# Side-chain swaps in a nanobody against a dual specificity phosphatase

The target was the catalytic domain of a dual specificity phosphatase from Planctomycetaceae.

Target sequence: MRPIIEGLVWVGNARDARSLPQLHHAGIRVVVDLAIDEPAAQLSRDLAYCRFPLMDGAEQSDSMLFLAVATVQECLKGGVPTLVACSGGMSRSPAVVAVAIARWIRD

Starting nanobody, numbered sequentially along the chain: EVQLLESGGGLVQPGGSLRLSCAASGRTFGIRTMGWFRQAPGKGREFVATILTKADVTYYGDSVKGRFTISRDNSKNTAYLQMNSLRAEDTAVYYCAALENIFASPRDPNNMDYWGQGTQVTVSS

Computed backbone of the complex, before any changes:
Amino acid sequence: MRPIIEGLVWVGNARDARSLPQLHHAGIRVVVDLAIDEPAAQLSRDLAYCRFPLMDGAEQSDSMLFLAVATVQECLKGGVPTLVACSGGMSRSPAVVAVAIARWIRD
Amino acid sequence: EVQLLESGGGLVQPGGSLRLSCAASGRTFGIRTMGWFRQAPGKGREFVATILTKADVTYYGDSVKGRFTISRDNSKNTAYLQMNSLRAEDTAVYYCAALENIFASPRDPNNMDYWGQGTQVTVSS
Repeated sequence: MRPIIEGLVWVGNARDARSLPQLHHAGIRVVVDLAIDEPAAQLSRDLAYCRFPLMDGAEQSDSMLFLAVATVQECLKGGVPTLVACSGGMSRSPAVVAVAIARWIRD
Repeated sequence: EVQLLESGGGLVQPGGSLRLSCAASGRTFGIRTMGWFRQAPGKGREFVATILTKADVTYYGDSVKGRFTISRDNSKNTAYLQMNSLRAEDTAVYYCAALENIFASPRDPNNMDYWGQGTQVTVSS
């Protein structure tokens, strides 16, 4: 997984979202899972797991995208270390994180 | 542009405490990170502690974890470094620093955009 803001937010793939040792070492407290094309992760009980399944590409629910962005924005505001993951970690998760950061900085 | 005004240094006995302050003035709205680095004679600048301006997220150097606490007062654009259980090896010039780029590592002195003049901290019996 790749840090976007050190110690605060990462982007990653489906393997990163399931890697409990890596999540622990990074101090991650929240996993935001965007992968409609992956089964839900099974995480330890002390982690918040938020699944907002987004399709890769142009077709997706505006409300699902809005909730994903709003959730990441609240994690940023609260200083909560968060991984945002999709299947490959290359399109959906970087896009949601970028929008959430832009909204958070402007707030 | 941005000026950083440092205070709080001095001479202290081992085991003692000091509190450093750093007040930012000027065009401060773009500052995303504030904190301290220190430099002992003959050494490079060592990361001490930094804090984000928009969230209570703190970063500490390994040598100061558990002894130093960084905090902020957003209404005053001021960061504070509480230094407890001071040791001889903490003797250095402490430099306040500020960083605009939220994506840059807050631990790397080469990323910092603004520096204070430095304040001497001396721990001696």

All structures were predicted, and every statement about binding was inferred from them, with nothing measured.

## 1. Variant I102K

Predicted binding was greatly reduced by I102K in CDR3. The isoleucine had rested against target I5 and W104, whereas the lysine variant could not be placed reliably on the target. A charge was probably poorly tolerated on this hydrophobic patch. The starting design remained the template, the best design so far and the basis for further swaps.

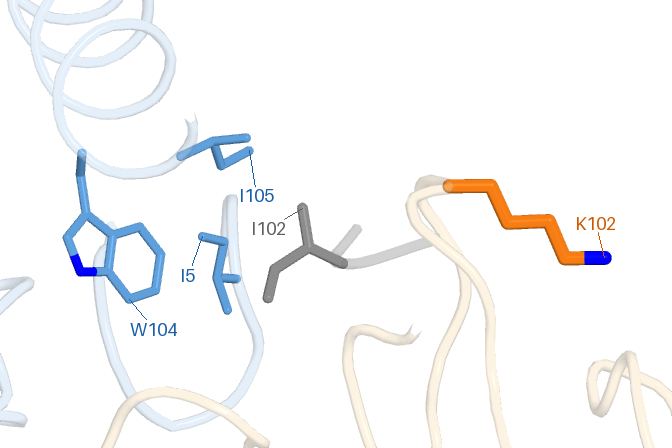
I102K laid onto the earlier pose near target I5, W104 and I105, with the old side chain gray, the new one orange and target residues blue. Only one of the repeated predictions is pictured each time, with dashes for its possible hydrogen bonds; the text follows the consensus of the predictions, so the two can differ.

## 2. Variant L52W/K54M

With L52W/K54M in CDR2, the modelled interface deteriorated severely. Binder L52 had only grazed target L8, while K54 had lain against target W104 and I105 and hydrogen-bonded to the backbone of D107. No dependable pose emerged. Crowding by tryptophan or loss of the lysine's amino group could have been responsible, and both swaps were discarded.

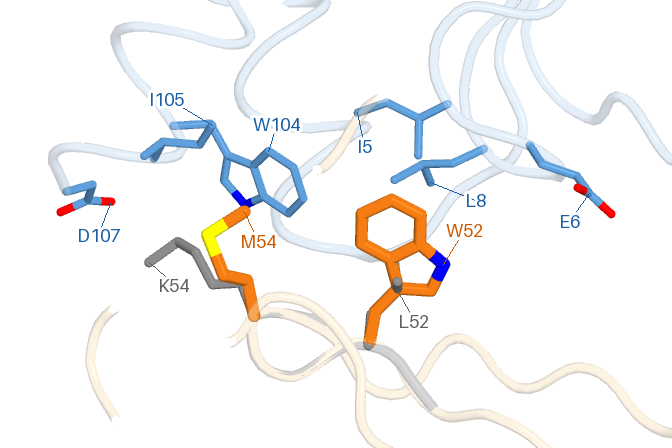
L52W/K54M laid onto the earlier pose, with target I5, E6, L8, W104, I105 and D107.

## 3. Variant M112F

M112F in CDR3 improved predicted binding and gave a new template. Neither methionine nor phenylalanine made steady contact with the target, so the contacts did not explain the gain. The aromatic ring may have helped support the loop from within the nanobody.

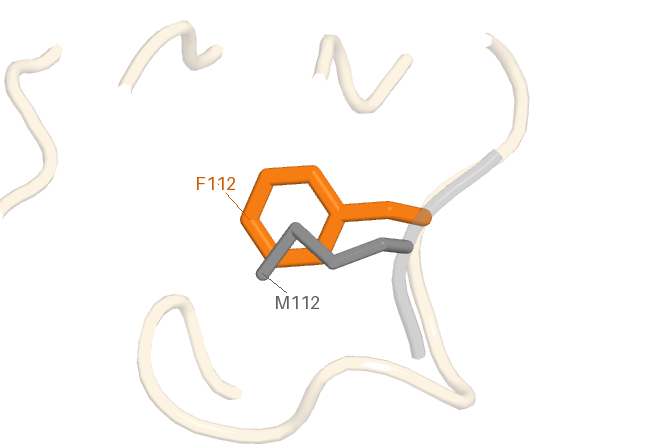
M112F, with no target residue close enough to be drawn.

## 4. Variant I102L/F103L/S105G

The CDR3 swaps I102L/F103L/S105G reduced predicted binding sharply and were not retained. Binder L102 kept its contacts with target I5 and W104 and added I105, but L103 only brushed target I4, I5 and I101, where phenylalanine had packed. Glycine removed the serine's hydrogen bond to target E6.

In CDR2, A55 gained packing on target W104, while K54 lost its bond to target D107 and V57 its packing on G79. Leucine may have filled the ring's space poorly, although no swap could be blamed individually.

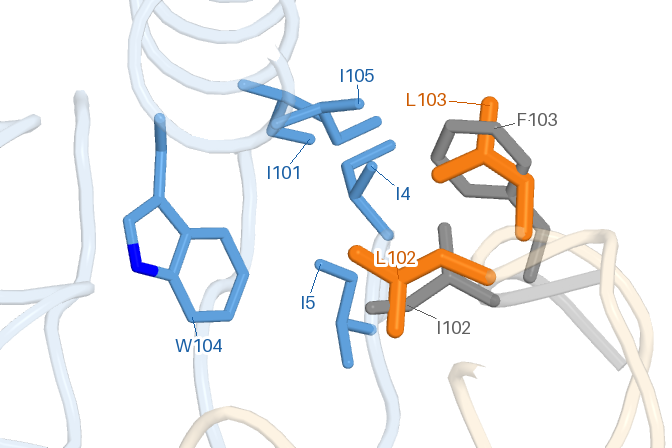
I102L and F103L beside target I4, I5, I101, W104 and I105.

## 5. Variant A55S

The modelled interface deteriorated with A55S in CDR2, and the template kept its alanine. Both side chains made only glancing contact with target L76, K77, G79 and W104. The contacts offered no clear explanation, though a hydroxyl without a hydrogen-bond partner may have carried a cost.

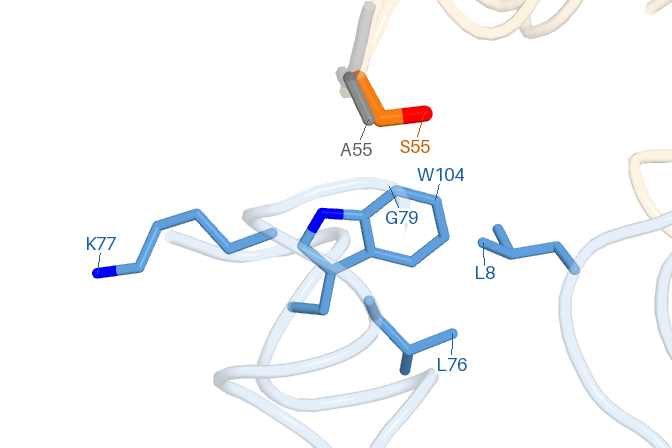
A55S near target L8, L76, K77, G79 and W104.

## 6. Variant A55S/D56P/N101D

A55S/D56P/N101D improved the modelled interface and became the template. Binder S55 now hydrogen-bonded to the backbone of target L76 and packed against K77. P56 settled onto target G78 and G79, where aspartate had made no steady contact, and binder K54 gained a backbone hydrogen bond to target W104. CDR3 position 101 lacked steady contact before and after.

Because A55S alone had been unfavorable, its effect appeared to depend on its companions. Proline may have held CDR2 in a shape that let the hydroxyl find a partner, but its contribution was not separated from that of N101D.

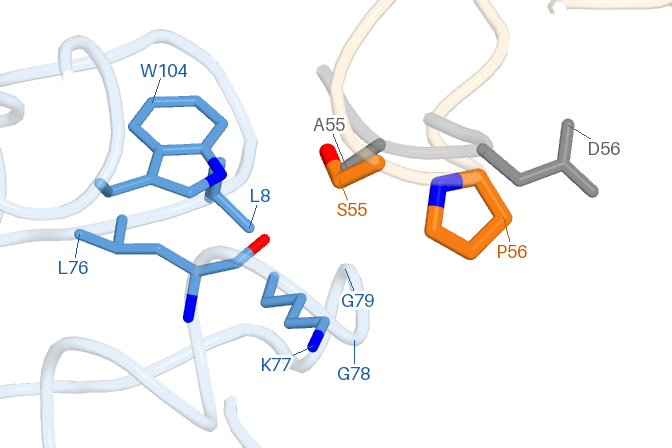
A55S and D56P beside target L8, L76, K77, G78, G79 and W104.

## 7. Variant S55F/I102Q/F103S

A large reduction in predicted binding followed S55F/I102Q/F103S, so the template stood. The variant had no trustworthy pose. Phenylalanine could not replace the serine's bond to target L76, and two polar residues took the place of the CDR3 pair that had covered target I4, I5, I101 and W104. Either disruption might have sufficed.

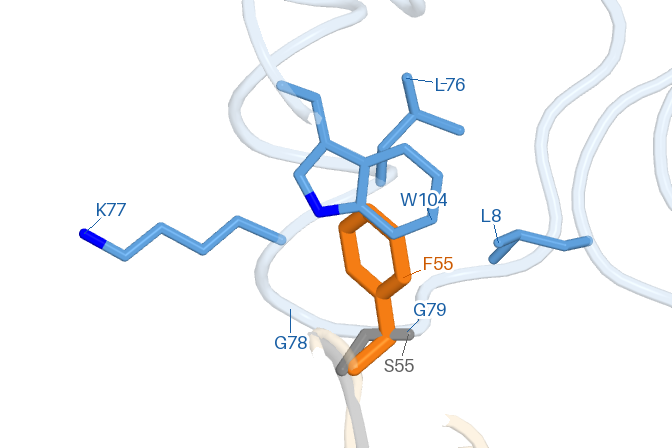
S55F laid onto the earlier pose, with target L8, L76, K77, G78, G79 and W104.

## 8. Variant P56W/S105R/R107M

P56W/S105R/R107M caused the modelled interface to deteriorate greatly and was set aside. In the template, P56 had packed on target G78 and G79, while binder S105 and R107 had held target E6 through a hydrogen bond and a salt bridge. Without a reliable pose, the cost of replacing compact proline could not be distinguished from that of the CDR3 swaps.

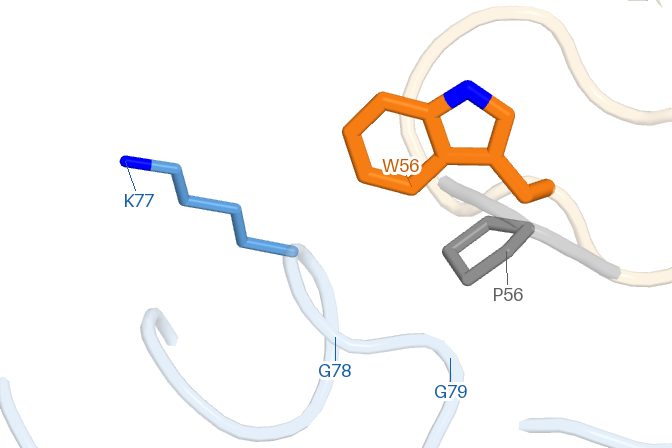
P56W laid onto the earlier pose beside target K77, G78 and G79.

## 9. Variant R32V/Y59K/S105K

Predicted binding was reduced for R32V/Y59K/S105K, which was not carried forward. In CDR1, valine scarcely reached target I105, on which arginine had packed. Binder Y59 had packed on target E6 and bonded to its backbone, and S105 had also bonded to E6, yet both lysines merely grazed it.

Binder I102 gained packing on target I105, but P56, V57 and P106 lost theirs on target G79, L8 and E6, respectively. Opposite charge apparently could not substitute for a close fit around the glutamate.

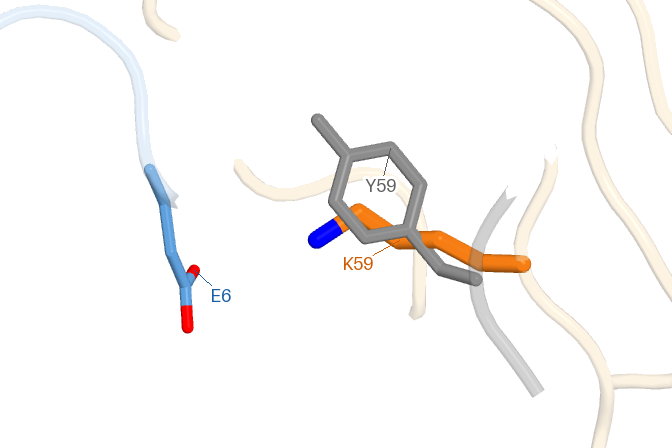
Y59K beside target E6.

## 10. Variant S105R/R107L

For S105R/R107L in CDR3, predicted binding was again much reduced, and the template was kept. Both original residues had made polar contacts with target E6, and the variant's placement was uncertain. Moving the arginine two positions along the loop did not appear to preserve that arrangement.

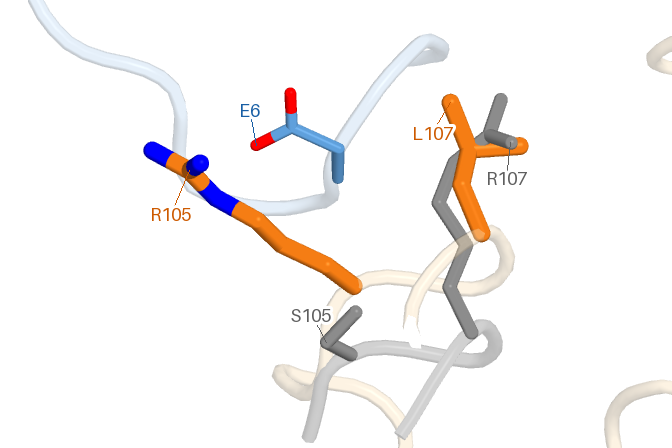
S105R/R107L with target E6.

## 11. Variant L52I/Y59I/I102V

The modelled interface deteriorated markedly under L52I/Y59I/I102V, and none of the swaps was adopted. No convincing pose was obtained. Binder L52 had been marginal to the interface, but isoleucine at 59 lacked the tyrosine's ring and hydroxyl for engaging target E6, and valine at 102 offered less surface to target I5 and W104. Hydrophobicity alone seemed insufficient.

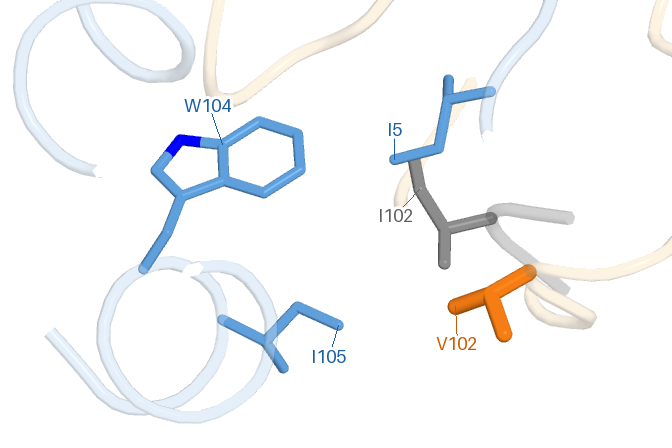
I102V laid onto the earlier pose near target I5, W104 and I105.

## 12. Variant R107S

R107S left predicted binding essentially unchanged, and the template retained arginine. The salt bridge to target E6 disappeared, and serine made no steady contact in its place. The bridge thus appeared dispensable, perhaps because water competed for both charges. This cast suspicion on S105R in variant 10, although leucine at 107 was never tested alone.

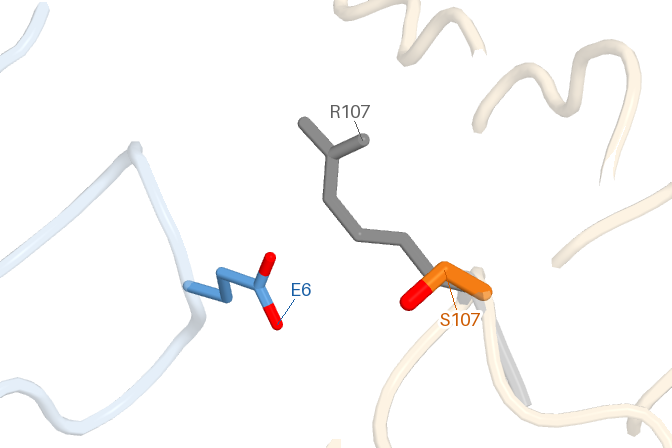
R107S beside target E6.

## 13. Variant K54D

On its own, K54D greatly reduced predicted binding and was rejected. Lysine had packed along target W104 and I105, with a backbone hydrogen bond to W104 and another bond to the backbone of D107. The variant yielded no reliable pose. Aspartate was probably too short for that packing and, like the earlier methionine, lacked a side-chain hydrogen-bond donor. Its charge may also have been repelled by target D107.

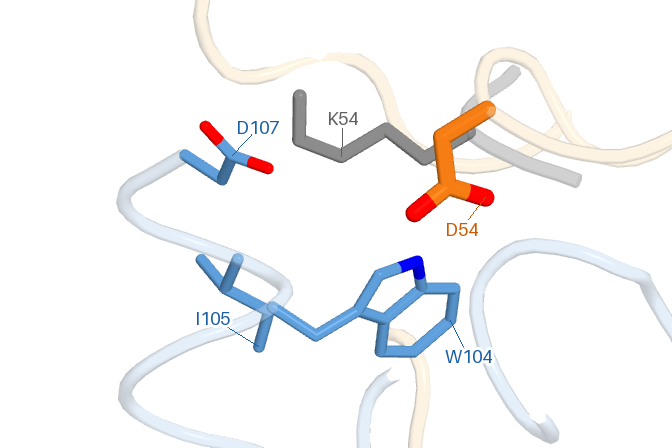
K54D laid onto the earlier pose, with target W104, I105 and D107.

## 14. Variant I102L/S105R

Pairing I102L with S105R made the modelled interface deteriorate sharply, leaving the template in place. Leucine again packed on target I5, W104 and I105, while arginine traded the serine's hydrogen bond for a faint contact with target E6. These contacts did not account for so large a loss, and either swap may have strained CDR3.

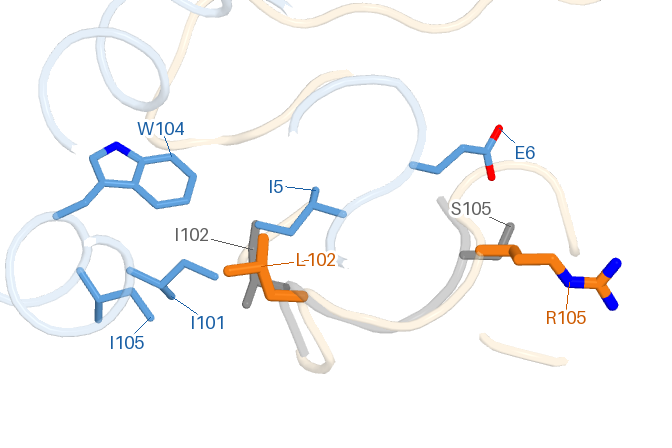
I102L/S105R among target I5, E6, I101, W104 and I105.

## 15. Variant R32W/S105R

R32W/S105R reduced predicted binding and was dropped. Tryptophan extended the CDR1 packing from target I105 to W104, but binder R105 only skimmed target E6. Binder K54 lost its packing on target I105 and its bond to D107. S55 gave up packing on target K77 for packing on W104 and a bond to the backbone of G79. The bulky ring may have displaced CDR2, though S105R confounded that reading.

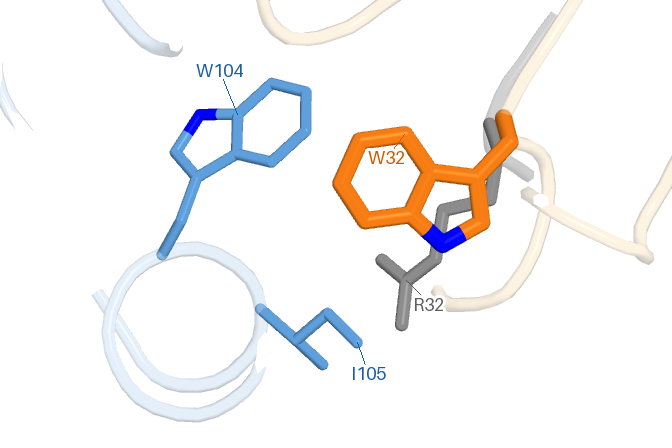
R32W beside target W104 and I105.

## 16. Variant R32L/T33V

Predicted binding improved with R32L/T33V in CDR1, and this variant became the template. Leucine preserved the packing on target I105 without bringing a charge to that nonpolar side chain, which may have helped. Position 33 made no steady contact as threonine or valine, but an indirect contribution could not be excluded.

Binder I102 gained packing on target I105, and R107 on target E6. Meanwhile, F103 lost its packing on target I5, and binder S105 and P106 lost their hydrogen bond and packing with E6, suggesting that these contacts were not essential.

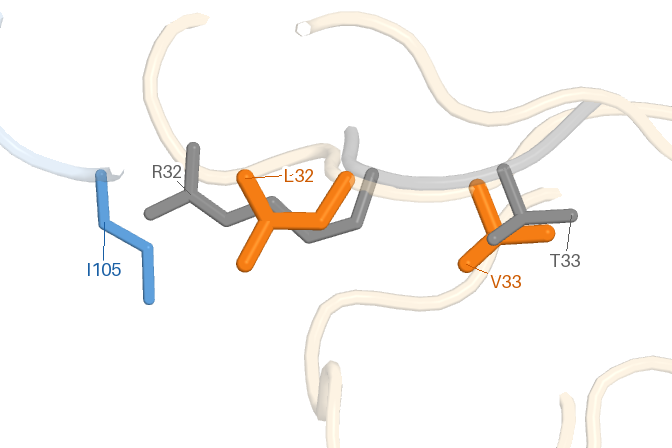
R32L/T33V with target I105.

## 17. Variant V57K/R107S

With V57K/R107S, predicted binding was about the same, so the template was not replaced. Valine had packed on target L8 and G79, whereas lysine packed on G7 and L8 and bonded to the G7 backbone. Serine at 107 lost the salt bridge and only brushed target E6.

Binder F103, S105 and P106 recovered the contacts lost in variant 16, but S55 lost its bond to target L76 and I102 its packing on target I105. Gains and losses apparently balanced.

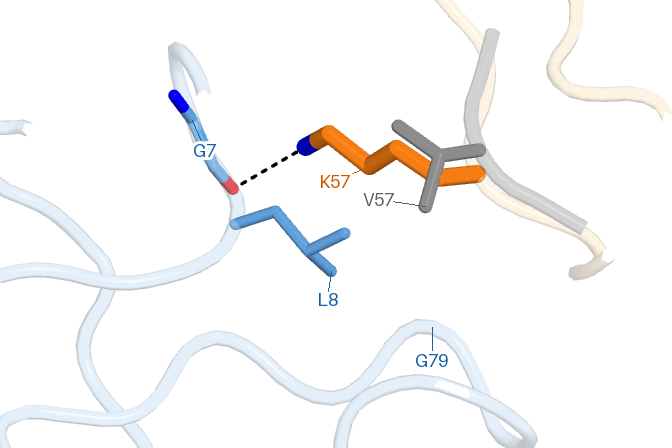
V57K near target G7, L8 and G79.

## 18. Variant V57K

V57K alone also left predicted binding effectively unchanged and was not adopted. Lysine made the same contacts with target G7 and L8, and the same three CDR3 contacts returned, while binder S55 again lost its bond to target L76. The new hydrogen bond seemed to bring an exchange of contacts without net benefit.

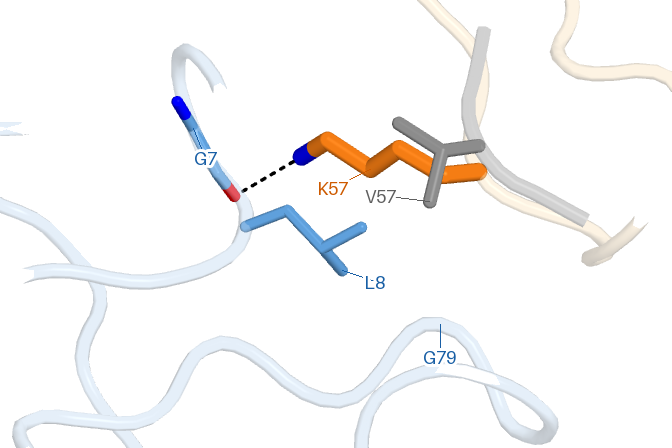
The single swap V57K with target G7, L8 and G79.

## 19. Variant L32I/Y59K/S105D

L32I/Y59K/S105D produced a steep deterioration of the modelled interface and was discarded. Isoleucine, branched close to the backbone like the earlier valine, hardly reached target I105. Lysine again failed to reproduce the tyrosine's packing and hydrogen bond at target E6. Binder D105 made no steady contact, possibly through repulsion by that glutamate, and R107 lost its packing on it. The individual costs remained unresolved.

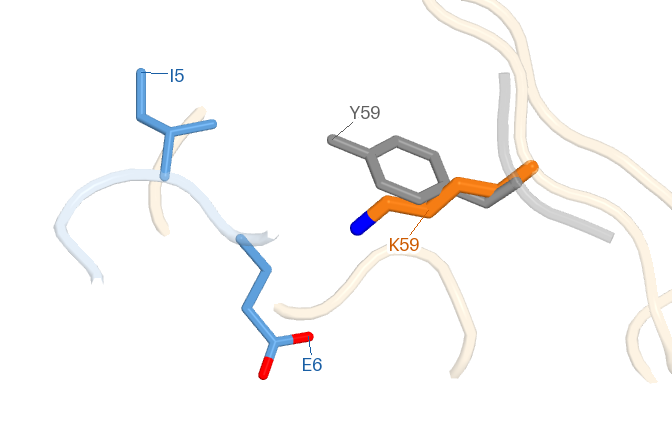
Y59K beside target I5 and E6.

## 20. The best design and the target's preferences

Variant 16 was the best design overall, carrying R32L/T33V/A55S/D56P/N101D/M112F. Its interface was modelled with confidence, and its predicted binding was greatly improved over the starting nanobody.

Final sequence: EVQLLESGGGLVQPGGSLRLSCAASGRTFGILVMGWFRQAPGKGREFVATILTKSPVTYYGDSVKGRFTISRDNSKNTAYLQMNSLRAEDTAVYYCAALEDIFASPRDPNNFDYWGQGTQVTVSS

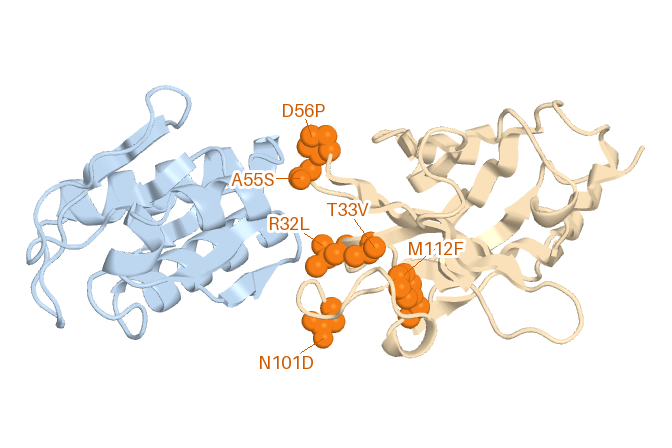
The final complex, with the target pale blue, the binder pale orange and side chains that differ from the start as orange spheres.

The predictions favored nonpolar coverage of target I4, I5, I101, W104 and I105, supplied by isoleucine at binder position 102, phenylalanine at 103 and leucine at 32. They also favored CDR2 residues that combined packing with hydrogen bonds to the target backbone: K54 at target W104, I105 and D107, Y59 at target E6, and S55 at target L76, with P56 alongside on target G78 and G79. Phenylalanine at 112 was preferred despite making no steady contact.

Position 57 accepted valine or lysine, and 107 accepted arginine or serine. The clearest swaps to avoid were lysine at 102 and aspartate at 54. Every variant that replaced F103, Y59 or S105 also had reduced predicted binding, although always alongside other swaps. Around target E6, the predictions favored keeping tyrosine at 59 and a small, neutral serine at 105 over adding positive charge.